The binder covered a largely helical surface of the GSKIP domain-containing protein from Nyssorhynchus, where aromatic and aliphatic side chains ran alongside a polar loop. The binder was a 78-residue miniprotein that met this surface with three helices and the loops between them.

Target sequence, possibly a single domain of the protein: MPNNQGRIEKYHSYCDDDIIDWSTEATAIIEDIAQHIKEATLSKILKPTLSESFMNLTTLEDKRMCIKVSAVGLEVVGDEYDQNEKDRLELKRYETPYALLSDLSPSYINAFGNNLENALKQYLETSSNK

Starting binder sequence: NLSPAEEKPYKLLYKAFIIPFKKGDYDTVEKVLDVLLKNPNRKEVLIILRDILIEERDYLDEEEYEKIIEKIREALRQ

All structures and binding outcomes here were predictions, with no affinity measurements behind them. Each design made one swap in the template, meaning the best binder so far, and was compared with it.

## Design 1: Asn39

Swapping asparagine 39 to leucine was predicted to weaken binding. In a binder loop, Asn39 had only grazed the target's Gly113, Leu116, Glu117 and Leu120. The leucine variant could not be placed reliably on the target, so its contacts offered no explanation.

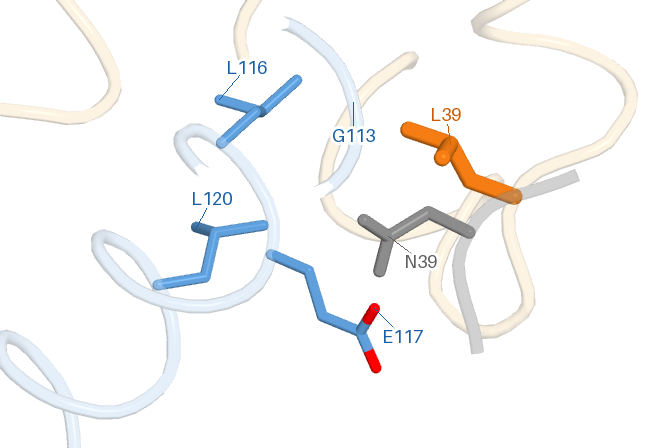
Asparagine 39 (gray) to leucine (orange), with target Gly113, Leu116, Glu117 and Leu120 in blue. In every panel, a dashed line is a polar contact in that particular model; the description keeps to bonds found in a majority of the models.

## Design 2: Lys31

Lysine 31 to tyrosine gave a predicted loss. The lysine, on the binder's second helix, had lightly touched target Ser102. The swap traded a flexible, charged chain for a rigid ring, but the resulting complex was too uncertain to show why that mattered.

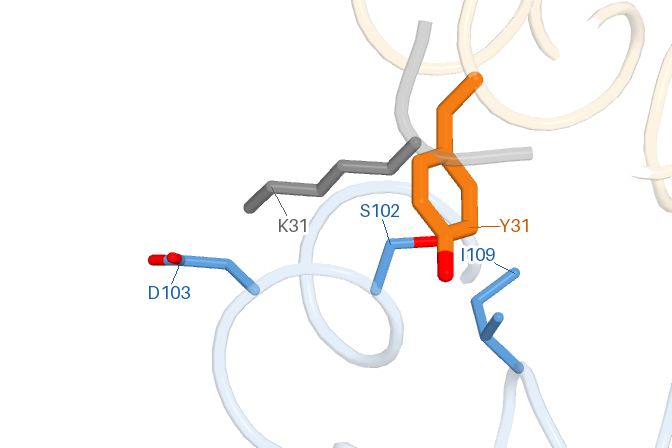
Lysine 31 to tyrosine, with target Ser102, Asp103 and Ile109.

## Design 3: Ala5

For alanine 5 to asparagine, the predicted effect was negative. Ala5, early in the first helix, had brushed the target's Gln122, Tyr123 and Thr126. Asparagine favors helices less than alanine does, a possible cause, although there was no dependable pose to inspect.

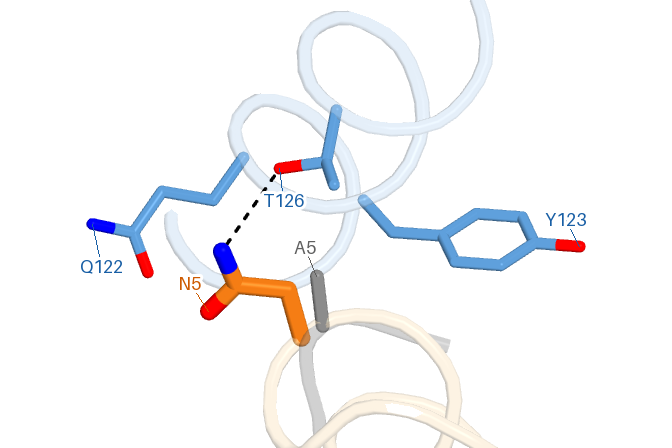
Alanine 5 to asparagine, with target Gln122, Tyr123 and Thr126.

## Design 4: Asp25

Aspartate 25 to glutamate was predicted to strengthen binding greatly. From the loop after the first helix, Asp25 had scarcely reached target Ala99. Glu25 packed against the target's Glu95, Thr96 and Ala99, hydrogen-bonded to the backbone of the first two, and made a further hydrogen bond to Thr96. The charge was unchanged, so the extra methylene probably supplied the reach that the carboxylate needed. This design became the template.

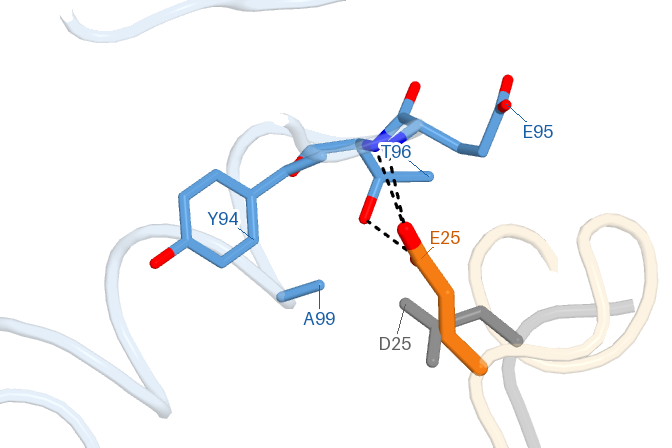
Aspartate 25 to glutamate, with target Tyr94, Glu95, Thr96 and Ala99.

## Design 5: Glu6

With glutamate 6 to serine, predicted affinity was lower. Glu6, on the first helix, had rested against target Tyr123. The binder shifted, leaving Ser6 in faint contact with target Tyr98 and Ile109, and binder Lys8 came off target Ala119. Serine was probably too short to cover the Tyr123 ring.

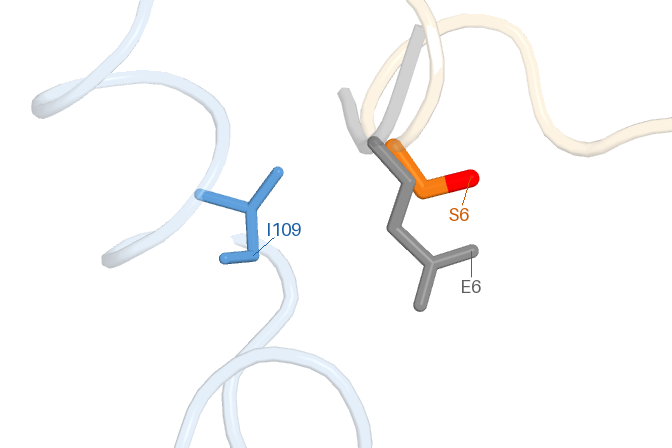
Glutamate 6 to serine near target Ile109, with the old binder laid onto the new pose.

## Design 6: Lys23

Lysine 23 to arginine was predicted to be tolerated, with no clear change. Both residues packed against target Glu95 and Thr96 from the first helix, and arginine added a salt bridge to Glu95. Surface salt bridges often yield little because water competes for both charges, which may have applied here. The template kept lysine.

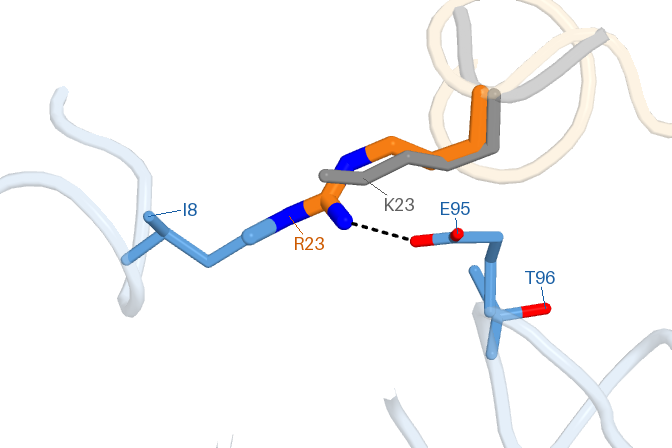
Lysine 23 to arginine, with target Ile8, Glu95 and Thr96.

## Design 7: Pro20

Proline 20 to phenylalanine brought a large predicted loss. Pro20, in the first helix, had sat against target Tyr98, and the variant found no reliable placement. The much larger ring may not have fitted, or the helix may have depended on proline for its local shape.

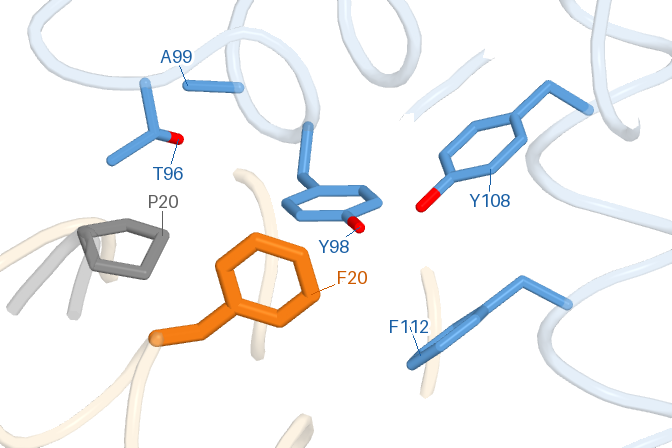
Proline 20 to phenylalanine, with target Thr96, Tyr98, Ala99, Tyr108 and Phe112.

## Design 8: Val32

Valine 32 to tyrosine left predicted affinity about the same. On the second helix, Val32 had contacted target Phe112. Tyrosine kept that contact, reached target Tyr98, Ser102 and Ile109, and hydrogen-bonded to the Tyr98 backbone.

Elsewhere, binder Lys8 and Leu12 gained contacts with target Asn115, as did binder Asn41 with target Leu120. However, binder Glu6, Pro9 and Lys31 lost their respective interactions with target Tyr123, Leu120 and Ser102. These changes apparently cancelled out, and valine stayed.

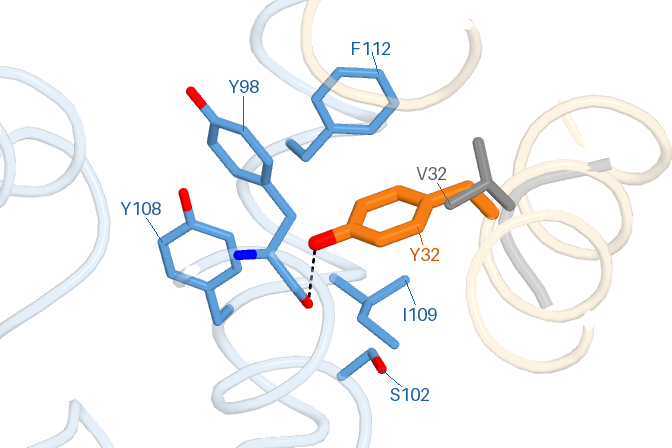
Valine 32 to tyrosine, with target Tyr98, Ser102, Ile109 and Phe112.

## Design 9: Glu25

Glutamate 25 to lysine was predicted to be severely damaging. The hydrogen bonds to target Glu95 and Thr96 disappeared, lysine made no lasting contact, and the binder sat differently. Lysine is long, but its charged amine cannot accept hydrogen bonds, suggesting that this site needed an acceptor as well as reach.

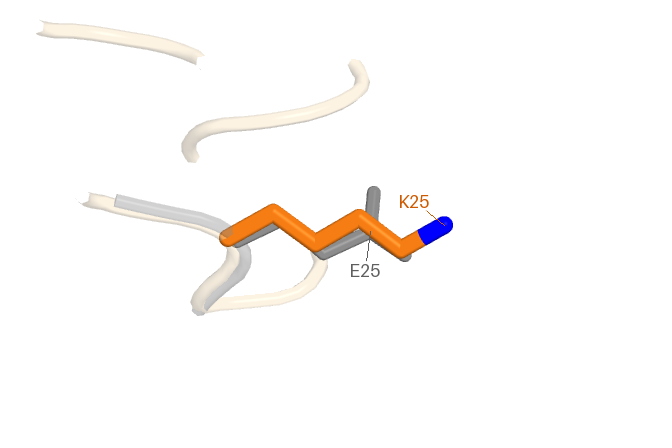
Glutamate 25 to lysine, with the old binder laid onto the new pose and no target residue close enough to draw.

## Design 10: Glu6

Glutamate 6 to phenylalanine was predicted to be advantageous. Like glutamate, Phe6 lay against target Tyr123, and an aromatic ring plausibly made a better partner for it than a charged chain. Binder Ala5 also gained packing against Tyr123 while binder Pro9 lost it, and binder Thr28 settled against target Ser102. This design, carrying Phe6 and Glu25, became the template.

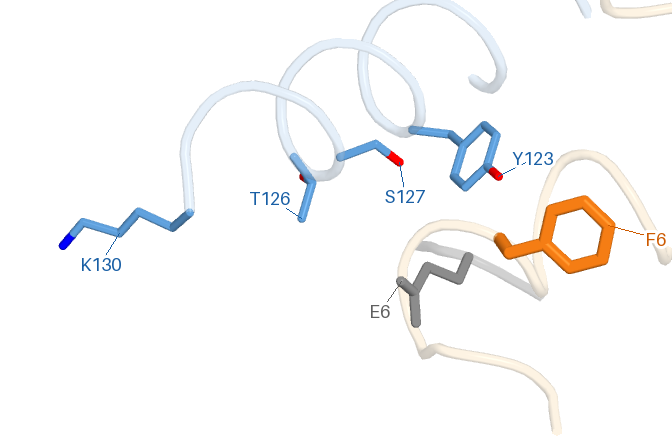
Glutamate 6 to phenylalanine, with target Tyr123, Thr126, Ser127 and Lys130.

## Design 11: Thr28

The predicted effect of threonine 28 to tyrosine was strongly negative. Thr28, on the second helix, had packed against target Ala99 and Ser102. Tyrosine kept both, reached target Tyr98 and hydrogen-bonded to target Tyr108, but binder Pro20 moved from target Tyr98 to Thr96. The bulky ring may have displaced a more valuable contact than any it added.

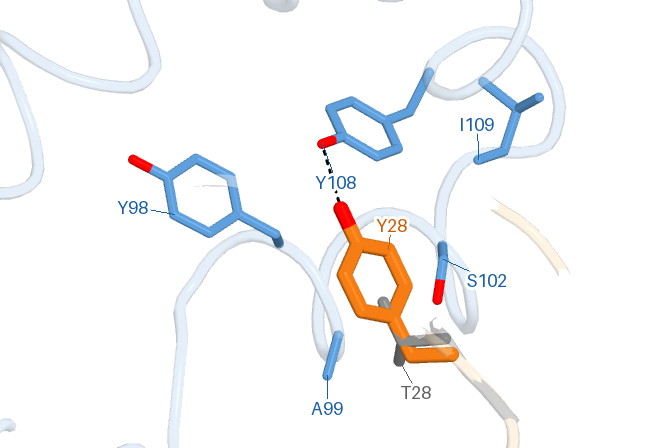
Threonine 28 to tyrosine, with target Tyr98, Ala99, Ser102 and Tyr108.

## Design 12: Pro9

Proline 9 to valine was predicted to be roughly neutral. Valine preserved this first-helix position's contact with target Ala119 and added target Leu120. Other packing came and went: binder Leu12 and Val35 gained target Phe112, for example, while binder Thr28 lost target Ser102. One compact nonpolar residue seemed to serve as well as another, and proline was retained.

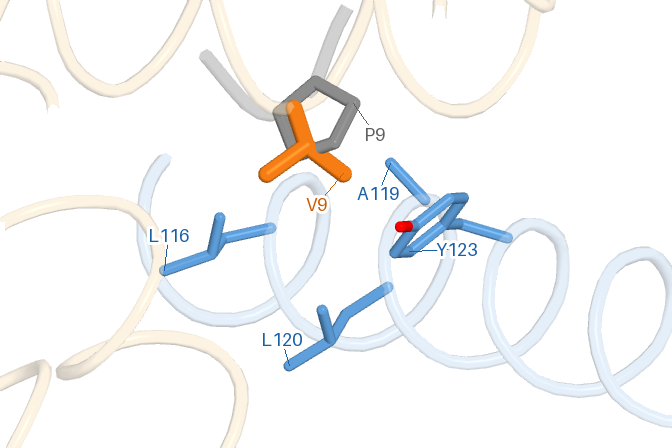
Proline 9 to valine, with target Leu116, Ala119, Leu120 and Tyr123.

## Design 13: Asn39

Asparagine 39 to leucine, now on the template with Phe6 and Glu25, gave much lower predicted affinity. In place of asparagine's light contacts around target Glu117, leucine skimmed target Leu116 and Ala119. The binder shifted, and its Ala5, Thr28 and Leu36 came away from target Thr126, Ser102 and Phe112, respectively, which probably contributed to the loss.

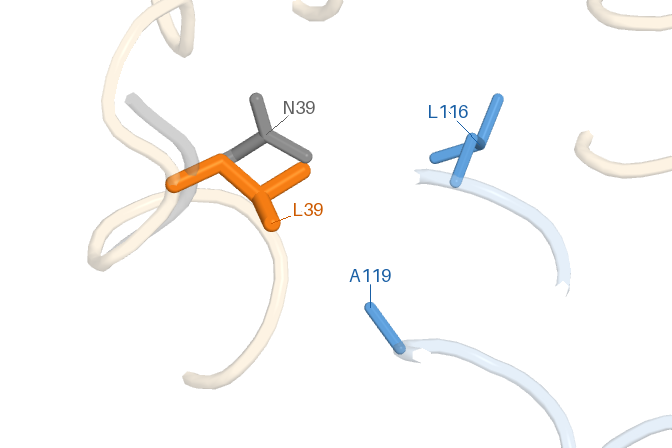
Asparagine 39 to leucine near target Leu116 and Ala119, with the old binder overlaid on the new pose.

## Design 14: Asn39

Asparagine 39 to tyrosine was predicted to weaken binding sharply. Where asparagine had hardly touched the target, tyrosine packed against its Asn115, Leu116 and Ala119 and hydrogen-bonded to the Leu116 backbone. These contacts belonged to a different binding arrangement, and apparently did not make up for leaving the original one.

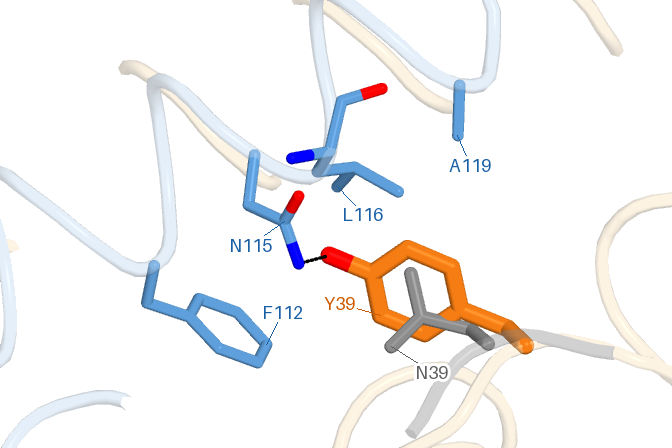
Asparagine 39 to tyrosine near target Phe112, Asn115, Leu116 and Ala119, with the old binder overlaid on the new pose.

## Design 15: Val45

Valine 45 to serine produced a large predicted loss. From the third helix, Val45 had nestled against target Leu116 and Leu120. Serine only grazed target Phe112 and Leu116 in a changed pose. A small hydroxyl side chain was probably a poor match for the two leucines.

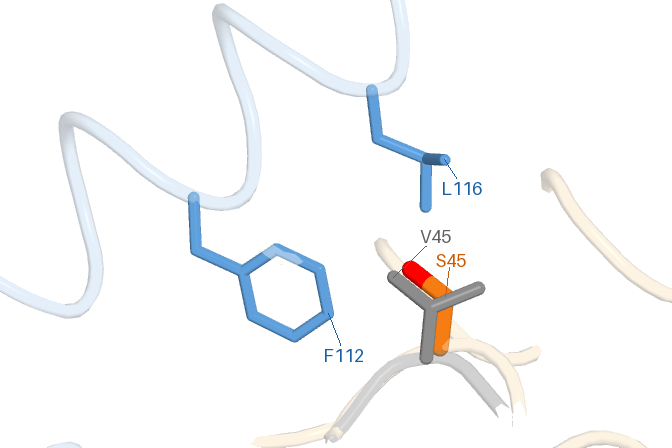
Valine 45 to serine near target Phe112 and Leu116, with the old binder overlaid on the new pose.

## Design 16: Thr28

Threonine 28 to glutamate was predicted to be highly damaging. Threonine's packing against target Ala99 and Ser102 gave way to a glancing contact with target Tyr123 as the binder docked differently. Together with the tyrosine swap, this suggested limited room at position 28.

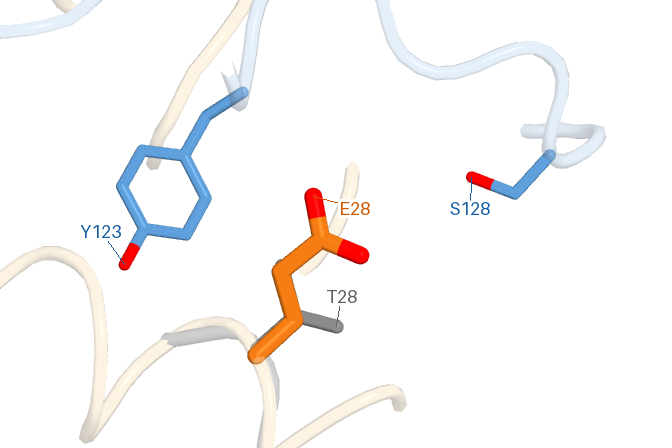
Threonine 28 to glutamate near target Tyr123 and Ser128, with the old binder overlaid on the new pose.

## Design 17: Asn39

With asparagine 39 to phenylalanine, predicted affinity was far lower. Unlike the lightly engaged asparagine, the ring pressed against target Phe112, Asn115, Leu116 and Ala119, but in a different pose. Every replacement tried here was larger and more hydrophobic, so asparagine's size or polarity may have helped maintain the loop and its placement.

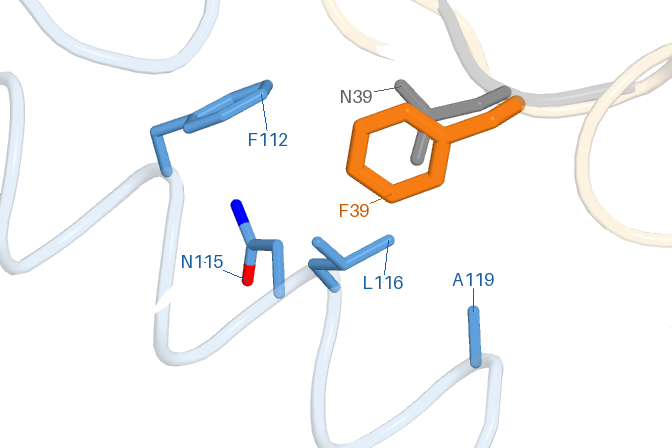
Asparagine 39 to phenylalanine near target Phe112, Asn115, Leu116 and Ala119, with the old binder overlaid on the new pose.

## Design 18: Ile19

Isoleucine 19 to tyrosine had a strongly negative predicted effect. Ile19, on the first helix, had packed against target Tyr98, whereas tyrosine merely brushed it and target Thr96. Binder Ala5 also exchanged target Thr126 for Gln122. The long, flat ring probably could not reproduce the fit of the branched chain.

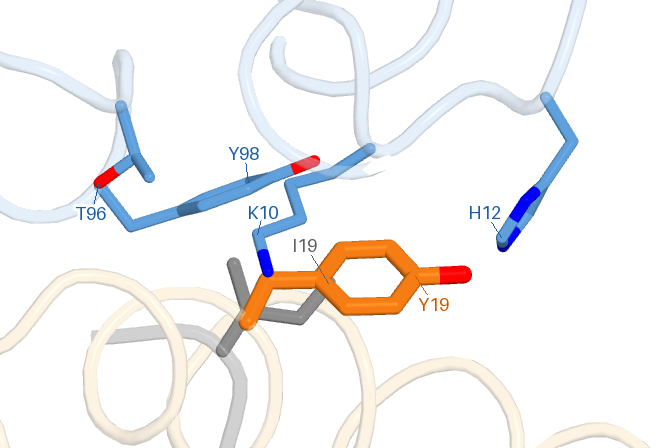
Isoleucine 19 to tyrosine, with target Lys10, His12, Thr96 and Tyr98.

## Design 19: Pro9

Proline 9 to serine was predicted to weaken binding greatly. Packing against target Ala119 was lost, and serine made only faint contact with target Phe112, Gly113 and Leu116 in another pose. Since valine had been tolerated, nonpolar surface seemed to matter more than the proline ring itself.

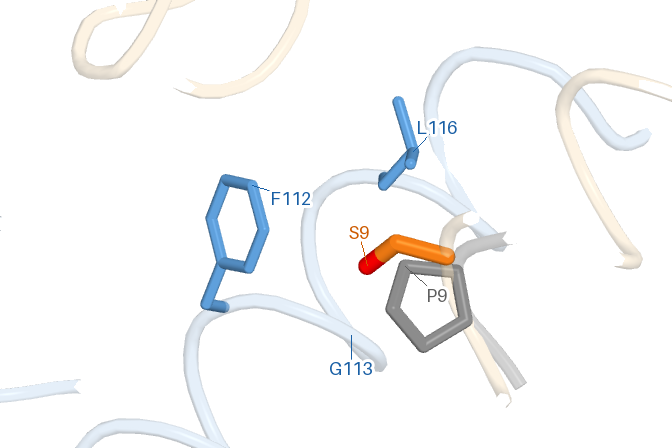
Proline 9 to serine near target Phe112, Gly113 and Leu116, with the old binder overlaid on the new pose.

## What the predictions favored

Design 10 was the best overall, with far higher predicted affinity than the start and a confidently modelled interface. It carried aspartate 25 to glutamate and glutamate 6 to phenylalanine.

Final binder sequence: NLSPAFEKPYKLLYKAFIIPFKKGEYDTVEKVLDVLLKNPNRKEVLIILRDILIEERDYLDEEEYEKIIEKIREALRQ

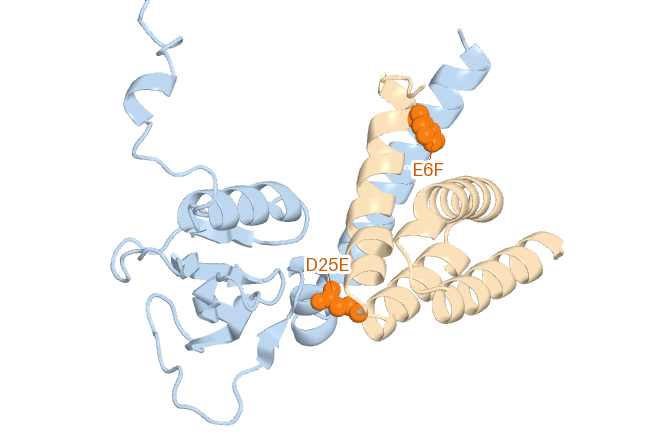
The final complex, with the target pale blue, the binder pale orange and side chains that differ from the start as orange spheres.

The modelled interface rested on nonpolar packing. Binder Ile19 and Pro20 met target Tyr98; binder Ala16, Val32 and Leu36 met target Phe112; and binder Leu12, Leu13 and Val45 met target Leu116. Binder Lys15 added a salt bridge to target Asp32, although it and several of the packing residues were never varied.

On the binder, the predictions favored glutamate at 25 to hydrogen-bond with the target loop, and an aromatic ring at 6 against target Tyr123. They also favored keeping compact nonpolar residues at 9, 19, 20 and 45, threonine at 28 and asparagine at 39. Valine at 9, arginine at 23 and tyrosine at 32 were tolerated without clear benefit.

They disfavored serine at 6, 9 or 45, lysine at 25, asparagine at 5, tyrosine at 31, and larger side chains at 19, 20, 28 or 39. Above all, they argued against adding contacts at the cost of the existing packing or pose.